Target: DUF559 domain-containing protein from Sphingomonadales

Target sequence: MSLPEVLLRQELRKKAAGARFRRQHPMGPYILDFYCAEAKLVIEVDGISHDMGDRAERDEARDAWLKEQGLKVHRISAKDVLRDPVAVADSIRRLCEERG

Starting minibinder: SRRENFFFEAVLNHLREVRADTARAQRRLFRKMRRQVRALVSPADTRLFERGFRRAVRLYRAQ

Structure prediction before any mutation:
């Protein structure tokens, strides 16, 4: 697990009275960085493994499959997490409230 | 500092969760995380990460 993911997880736990994010959650052929079942929300931390090929095509297929499961995918920059993980966690929490 | 403490707390909790009990496991984790920090943030923030990591390992080993 990358440092941006570690930082984000810590902040989601601290401020997550009632928030239920699972990390590294297996779903179908994929493993989701963070998953909230109640909000049907997937959080993906982008920019950890830089693109070495058809990343855009794989991401489209993954997003399409997740959308067919009724899930919204929200991508966040690894740089933003490292810069201000508290602000990122707050924005995720607000998104969950809007969807929950 | 505030950022160093963020790094310290996050690393300590992660060491506990993955049970990184050997020096080898701790060095491997350090190199992986440092590489990511160096690629994404300033040298000053990288030094804060390094300090936080070392503090976390010290406390973890003392437990």
């Amino acid at each position: 697990m990358s440092l941006p993911e570690v930082l984000l997880r810590q902040e989601l736990r601290k401020k997550a009275a009632g928030a239920r994010f699972r990390r590294q959650h297996p779903m179908g052929p994929y493993i989701l960085d963070f998953y909230c079942a109640e909000a049907k929300l997937v959080i993906e931390v982008d920019g950890i493994s830089h693109d070495m090929g058809d990343r855009a095509e794989r991401d489209e297929a993954r997003d399409a499959w997740l959308k067919e499961q009724g899930l919204k995918v929200h991508r966040i920059s690894a740089k933003d997490v490292l810069r201000d993980p508290v602000a990122v966690a707050d924005s995720i929490r607000r998104l969950c409230e809007e969807r929950g | 500092s505030r950022r160093e403490n963020f790094f310290f707390e996050a690393v300590l909790n992660h060491l506990r969760e993955v049970r990184a009990d050997t020096a080898r496991a701790q060095r491997r984790l350090f190199r992986k995380m440092r590489r990511q920090v160096r690629a994404l943030v300033s040298p000053a923030d990288t030094r804060l990460f390094e300090r936080g990591f070392r503090r976390a390992v010290r406390l973890y080993r003392a437990q």

All structures, and all judgments of stronger, weaker or unchanged binding, were computed rather than measured.

## Candidate 1: A10E

A10E placed an acid in the binder's first helix. The starting design had no reliable pose, so Ala10 had no assignable contacts. The predicted effect was to reduce binding. The variant could not be placed reliably either, leaving the loss unexplained, and the start remained the working design.

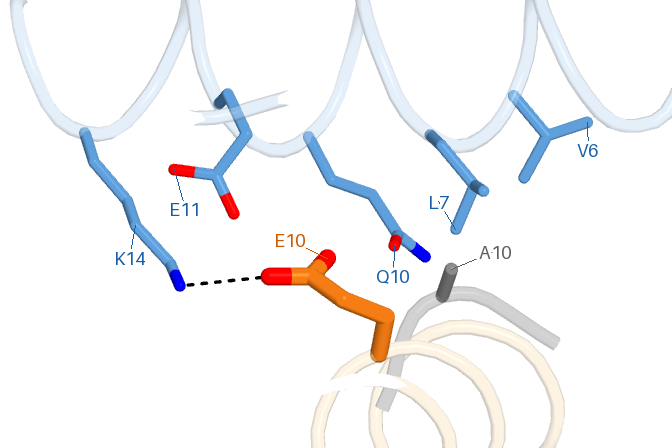
A10E near target Val6, Leu7 and Gln10, with the old side chain gray, the new one orange and target residues blue. Each close-up shows one of several predicted models, with close polar atoms joined by dashes; the text follows the consensus of the predictions, so the two can differ.

## Candidate 2: V41L+G52A

V41L+G52A enlarged a loop residue and a third-helix residue, neither with known contacts. In this variant, the binder's modelled hold on the target was about the same. Leu41 rested against target Leu82 and Arg83, while Ala52 found no consistent partner. Neither substitution was kept.

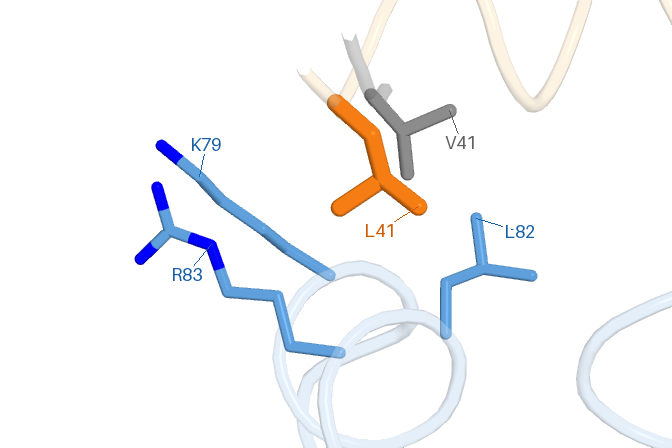
V41L beside target Lys79, Leu82 and Arg83.

## Candidate 3: A10Y

A10Y put a large aromatic ring in place of Ala10, whose partners were still undefined. Relative to the working design, it was predicted to bind worse and was dropped. No trustworthy pose emerged, but losses with both glutamate and tyrosine suggested limited room here.

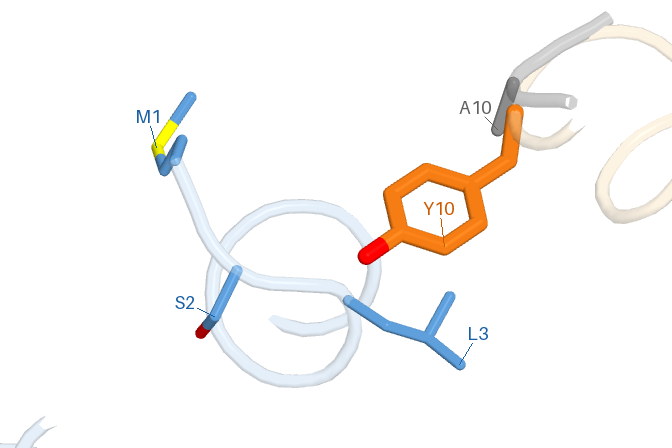
A10Y near target Met1, Ser2 and Leu3, with the old binder laid onto the new pose.

## Candidate 4: F6L

F6L exchanged first-helix Phe6, also without assignable contacts, for a smaller hydrophobic residue. Its computed effect was to improve binding, and it became the working design. Leu6 only grazed target Leu7, Glu11, Pro85 and Val86, so the benefit may have come more from removing an awkward ring than from new packing.

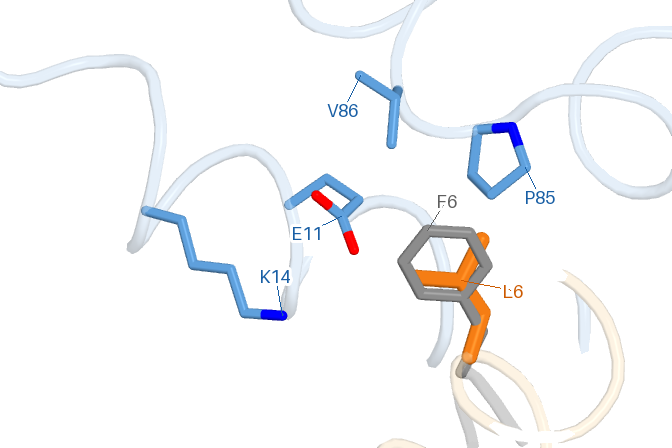
F6L beside target Glu11, Lys14, Pro85 and Val86.

## Candidate 5: F7Y+M33F

F7Y+M33F altered Phe7, which lay against target Leu7, and second-helix Met33, which lay against target Leu3. In this variant, the predicted hold was far stronger, and both substitutions were carried forward.

Tyr7 reached both target leucines, and Phe33 covered target Ser2 and Leu3. Binder Ala10 also met target Gln10, and Lys32 hydrogen-bonded to the backbone of target Met1. The rings plausibly enclosed target Leu3 more fully, although their contributions could not be separated.

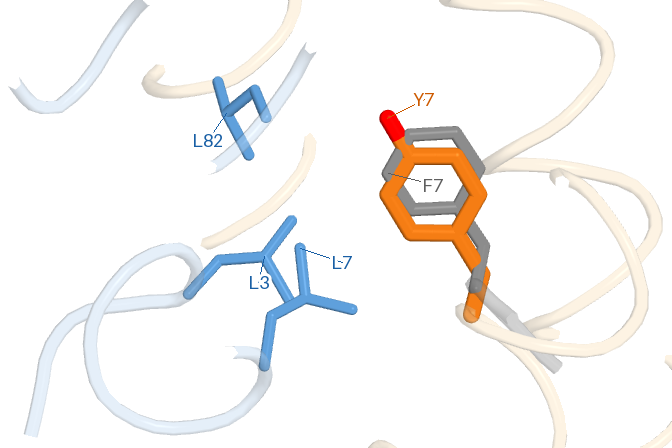
F7Y with target Leu3, Leu7 and Leu82.

## Candidate 6: L6F+F49Y

L6F+F49Y changed Leu6, now seated on target Pro85 and Val86, and third-helix Phe49, which touched target Leu3. Relative to the working design, the pair was expected to bind worse and was set aside. Both new rings kept those partners, but binder Tyr7 lost target Leu3, and Arg3 lost its hydrogen bond to target Leu82. This agreed with the earlier preference for Leu6 but left the effect of Tyr49 uncertain.

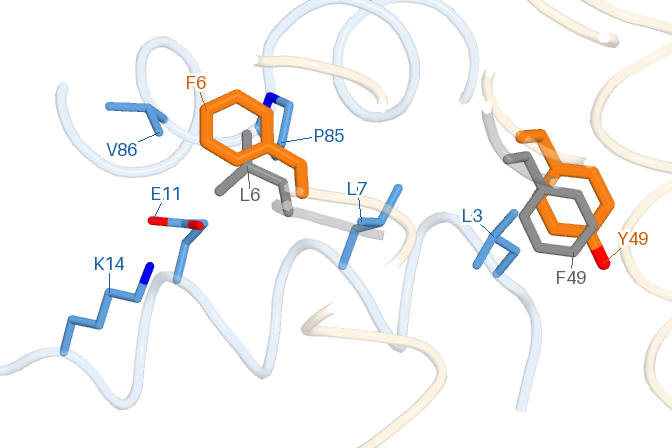
L6F+F49Y with target Leu3, Leu7, Pro85 and Val86.

## Candidate 7: K32V

K32V removed the second-helix lysine that bonded to the backbone of target Met1. It did essentially nothing to predicted binding and was not adopted. Val32 made no lasting contact, which suggested that the bond was worth little, as is common near a flexible chain end.

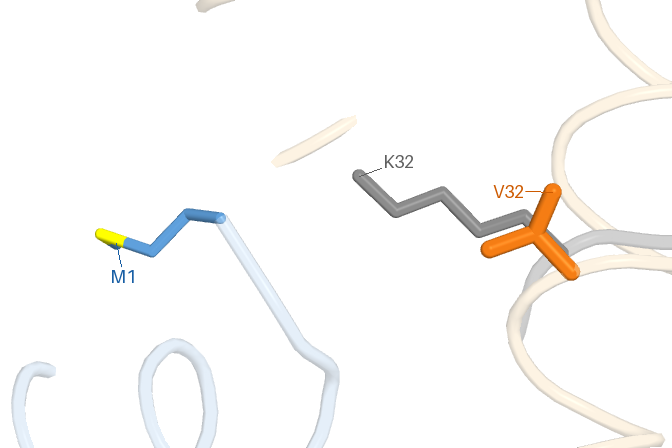
K32V beside target Met1.

## Candidate 8: F33T+Q36H

F33T+Q36H replaced Phe33, which covered target Ser2 and Leu3, and its helical neighbor Gln36, which touched that serine and hydrogen-bonded to the leucine's backbone. The variant's modelled hold was weaker, and it was discarded. Thr33 retained only target Leu3, while His36 brushed target Ser2 without making the bond. Reduced packing, the missing bond or both could have been responsible.

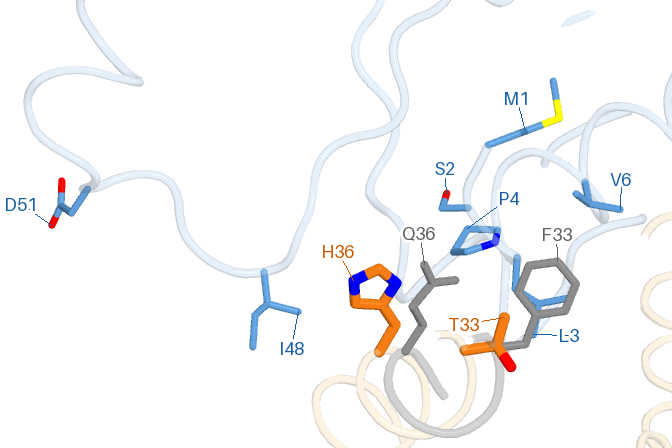
F33T+Q36H around target Ser2, Leu3 and Ile48.

## Candidate 9: E9I+E17W

E9I+E17W removed two first-helix acids. Glu9 had paired with target Lys14 while lying near the like-charged Glu11, and Glu17 had formed salt bridges with target Arg9, Arg13 and Arg23. Compared with the working design, the pair was predicted to bind worse and was rejected. Ile9 scarcely reached target Gln10, and Trp17 leaned on target Arg9. This nonpolar contact apparently did not repay the lost charge pairing.

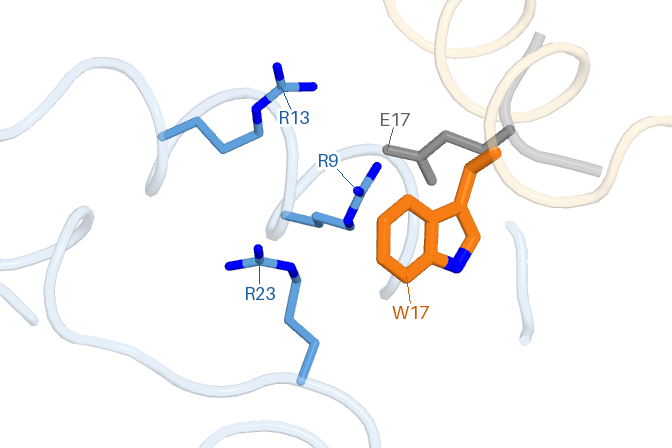
E17W with target Arg9, Arg13 and Arg23.

## Candidate 10: E9H+V37K

E9H+V37K changed Glu9, the partner of target Lys14, and second-helix Val37, which skimmed target Leu3 and Leu82. The computed effect was to reduce binding, so neither was kept. His9 lost the salt bridge. Lys37 lay along target Leu3 and bonded to the backbone of target Leu82, while binder Arg3 lost its bond there. The missing bridge, or a charge between leucines, may have outweighed the added contacts.

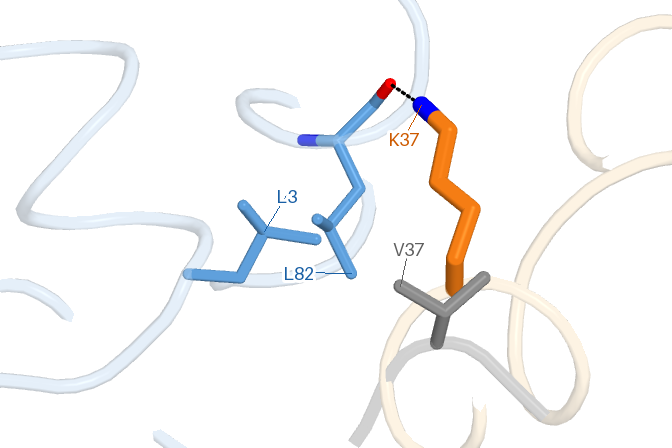
V37K beside target Leu3 and Leu82.

## Candidate 11: N13D

N13D gave a negative charge to first-helix Asn13, which lightly touched target Arg9, Gln10 and Arg13. In this variant, the predicted hold was weaker, and Asn13 stayed. Asp13 bridged to both arginines, but binder Leu6 lost target Pro85 and Ala10 lost target Gln10. The new salt bridges may have drawn the helix away from its better packing.

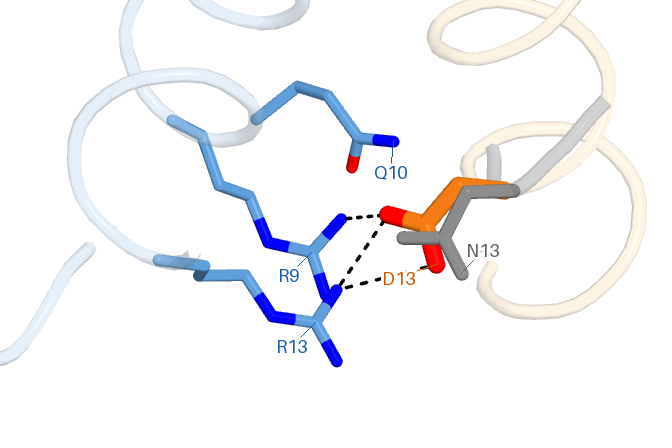
N13D with target Arg9, Gln10 and Arg13.

## Candidate 12: A10L+H14F

A10L+H14F enlarged Ala10, nestled against target Val6, Leu7 and Gln10, and His14, which met the same valine one turn along. Relative to the working design, the pair was expected to bind far worse and was dropped. Both positions kept their partners, and Leu10 added target Leu3 and a backbone hydrogen bond to target Gln10. However, binder Tyr7 lost both target leucines. Crowding at position 10 would fit the earlier substitutions there, though Phe14 may have contributed.

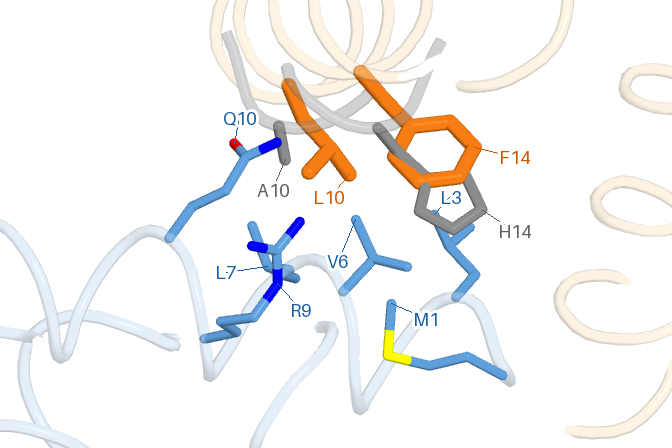
A10L+H14F with target Leu3, Val6, Leu7 and Gln10.

## Candidate 13: N13H+E17A

N13H+E17A replaced Asn13, loosely beside target Arg9, Gln10 and Arg13, and Glu17, which bridged the target's arginine cluster. The pair did essentially nothing to modelled binding and was not carried forward. Ala17 fell out of steady contact, while His13 packed against target Arg13 and hydrogen-bonded to it. Either histidine offset the loss or the Glu17 bridges mattered little.

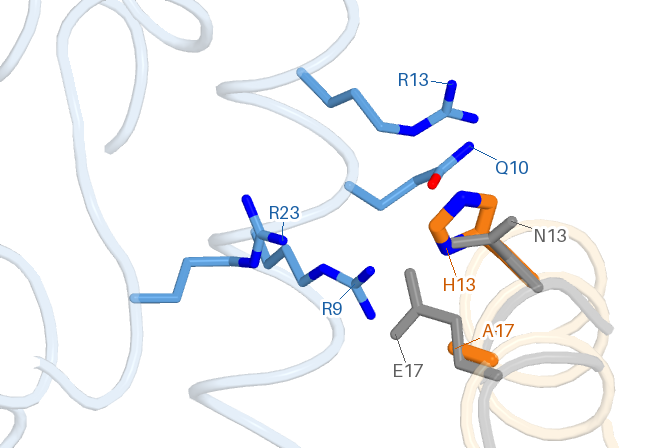
N13H+E17A with target Arg9, Gln10, Arg13 and Arg23.

## Candidate 14: N13Y+F33V

N13Y+F33V enlarged the lightly engaged Asn13 and removed the ring covering target Ser2 and Leu3. The variant's computed hold was far weaker, and it was discarded. Tyr13 spread over target Val6, Arg9 and Gln10, bonding to the arginine, but Val33 lost target Ser2 and Tyr7 lost target Leu3. As in candidate 8, a smaller residue 33 was a plausible cause, though not an isolated one.

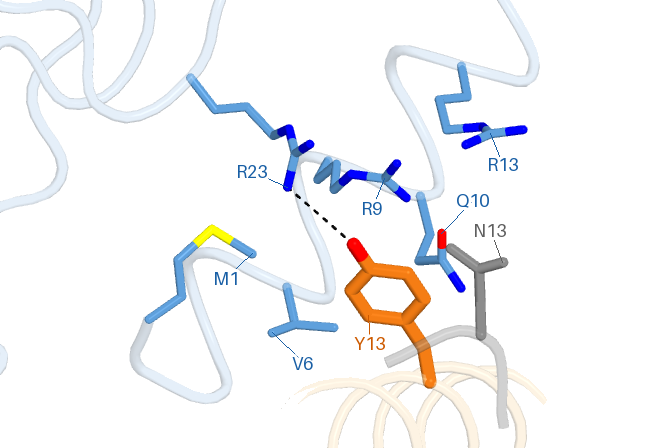
N13Y with target Val6, Arg9, Gln10 and Arg13.

## Candidate 15: Q36E

Q36E converted the amide that touched target Ser2 and bonded to the backbone of target Leu3 into a similarly shaped acid. Relative to the working design, it was predicted to bind far worse, so Gln36 stayed. The binder no longer had a dependable pose. A carboxylate cannot donate a hydrogen bond and is costly to bury, either of which might explain the loss.

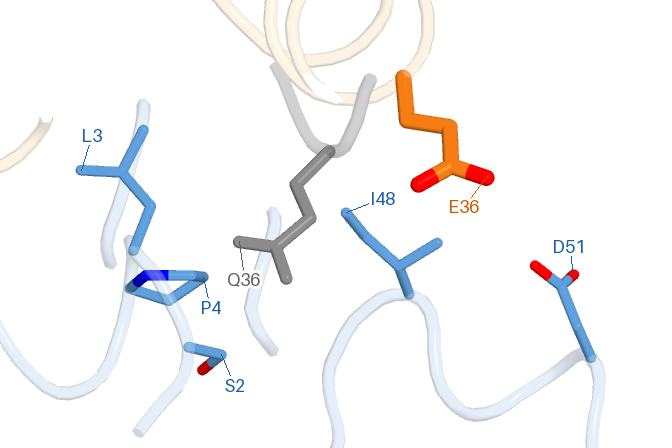
Q36E near target Ser2, Leu3, Ile48 and Asp51.

## Candidate 16: R3L

R3L replaced first-helix Arg3, which bonded to the backbone of target Leu82 and lay against target Arg83. Its predicted effect was to improve binding, and it joined the working design. The new leucine only brushed target Leu82, Arg83 and Pro85, and binder Tyr7 lost target Leu3, so added packing did not explain the gain. Relief of repulsion between the two arginines was one possibility.

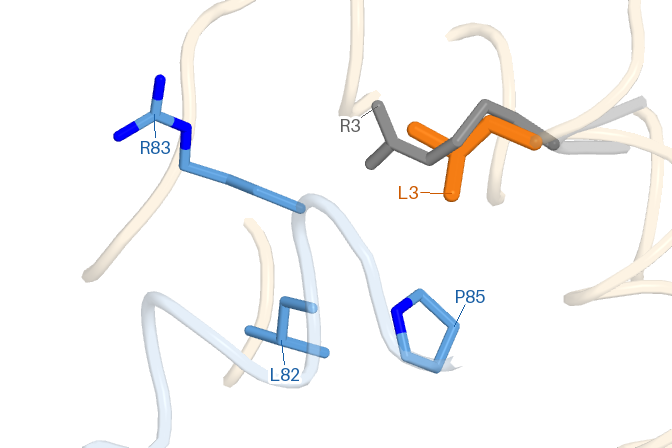
R3L beside target Leu82, Arg83 and Pro85.

## The final design

The best design overall, R3L+F6L+F7Y+M33F, had a confidently modelled interface and was predicted to bind far better than the start.

Final sequence: SRLENLYFEAVLNHLREVRADTARAQRRLFRKFRRQVRALVSPADTRLFERGFRRAVRLYRAQ

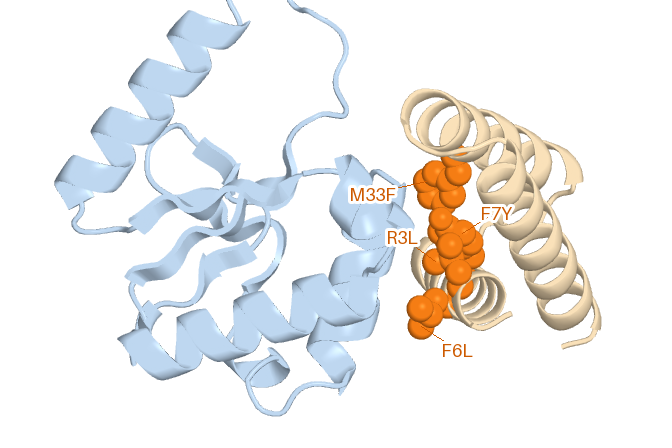
The final complex, with the target pale blue, the binder pale orange and side chains that differ from the start as orange spheres.

The predictions favored a largely hydrophobic interface. On the binder's first helix, Leu6 covered target Pro85 and Val86, while Tyr7 met target Leu7 and bonded to the backbone of target Leu82. A small Ala10 fitted against target Leu7 and Gln10, and His14 against target Val6. Aromatic Phe33 and Phe49 contacted target Leu3, and aliphatic Leu40 and Val41 contacted target Leu82.

Among the binder's polar residues, the predictions favored neutral amides over acids at Asn13, which bonded to target Gln10, and especially at Gln36, which bonded to the backbone of target Leu3. Glu9 and Glu17 paired with target Lys14 and Arg9, respectively, although Glu17 was dispensable alongside His13.

The predictions argued against arginine at binder position 3, phenylalanine at 6, larger residues at 10 and, less certainly, shrinking residue 33 or removing the acid at 9. Extra contacts often brought no predicted benefit when existing packing was disturbed.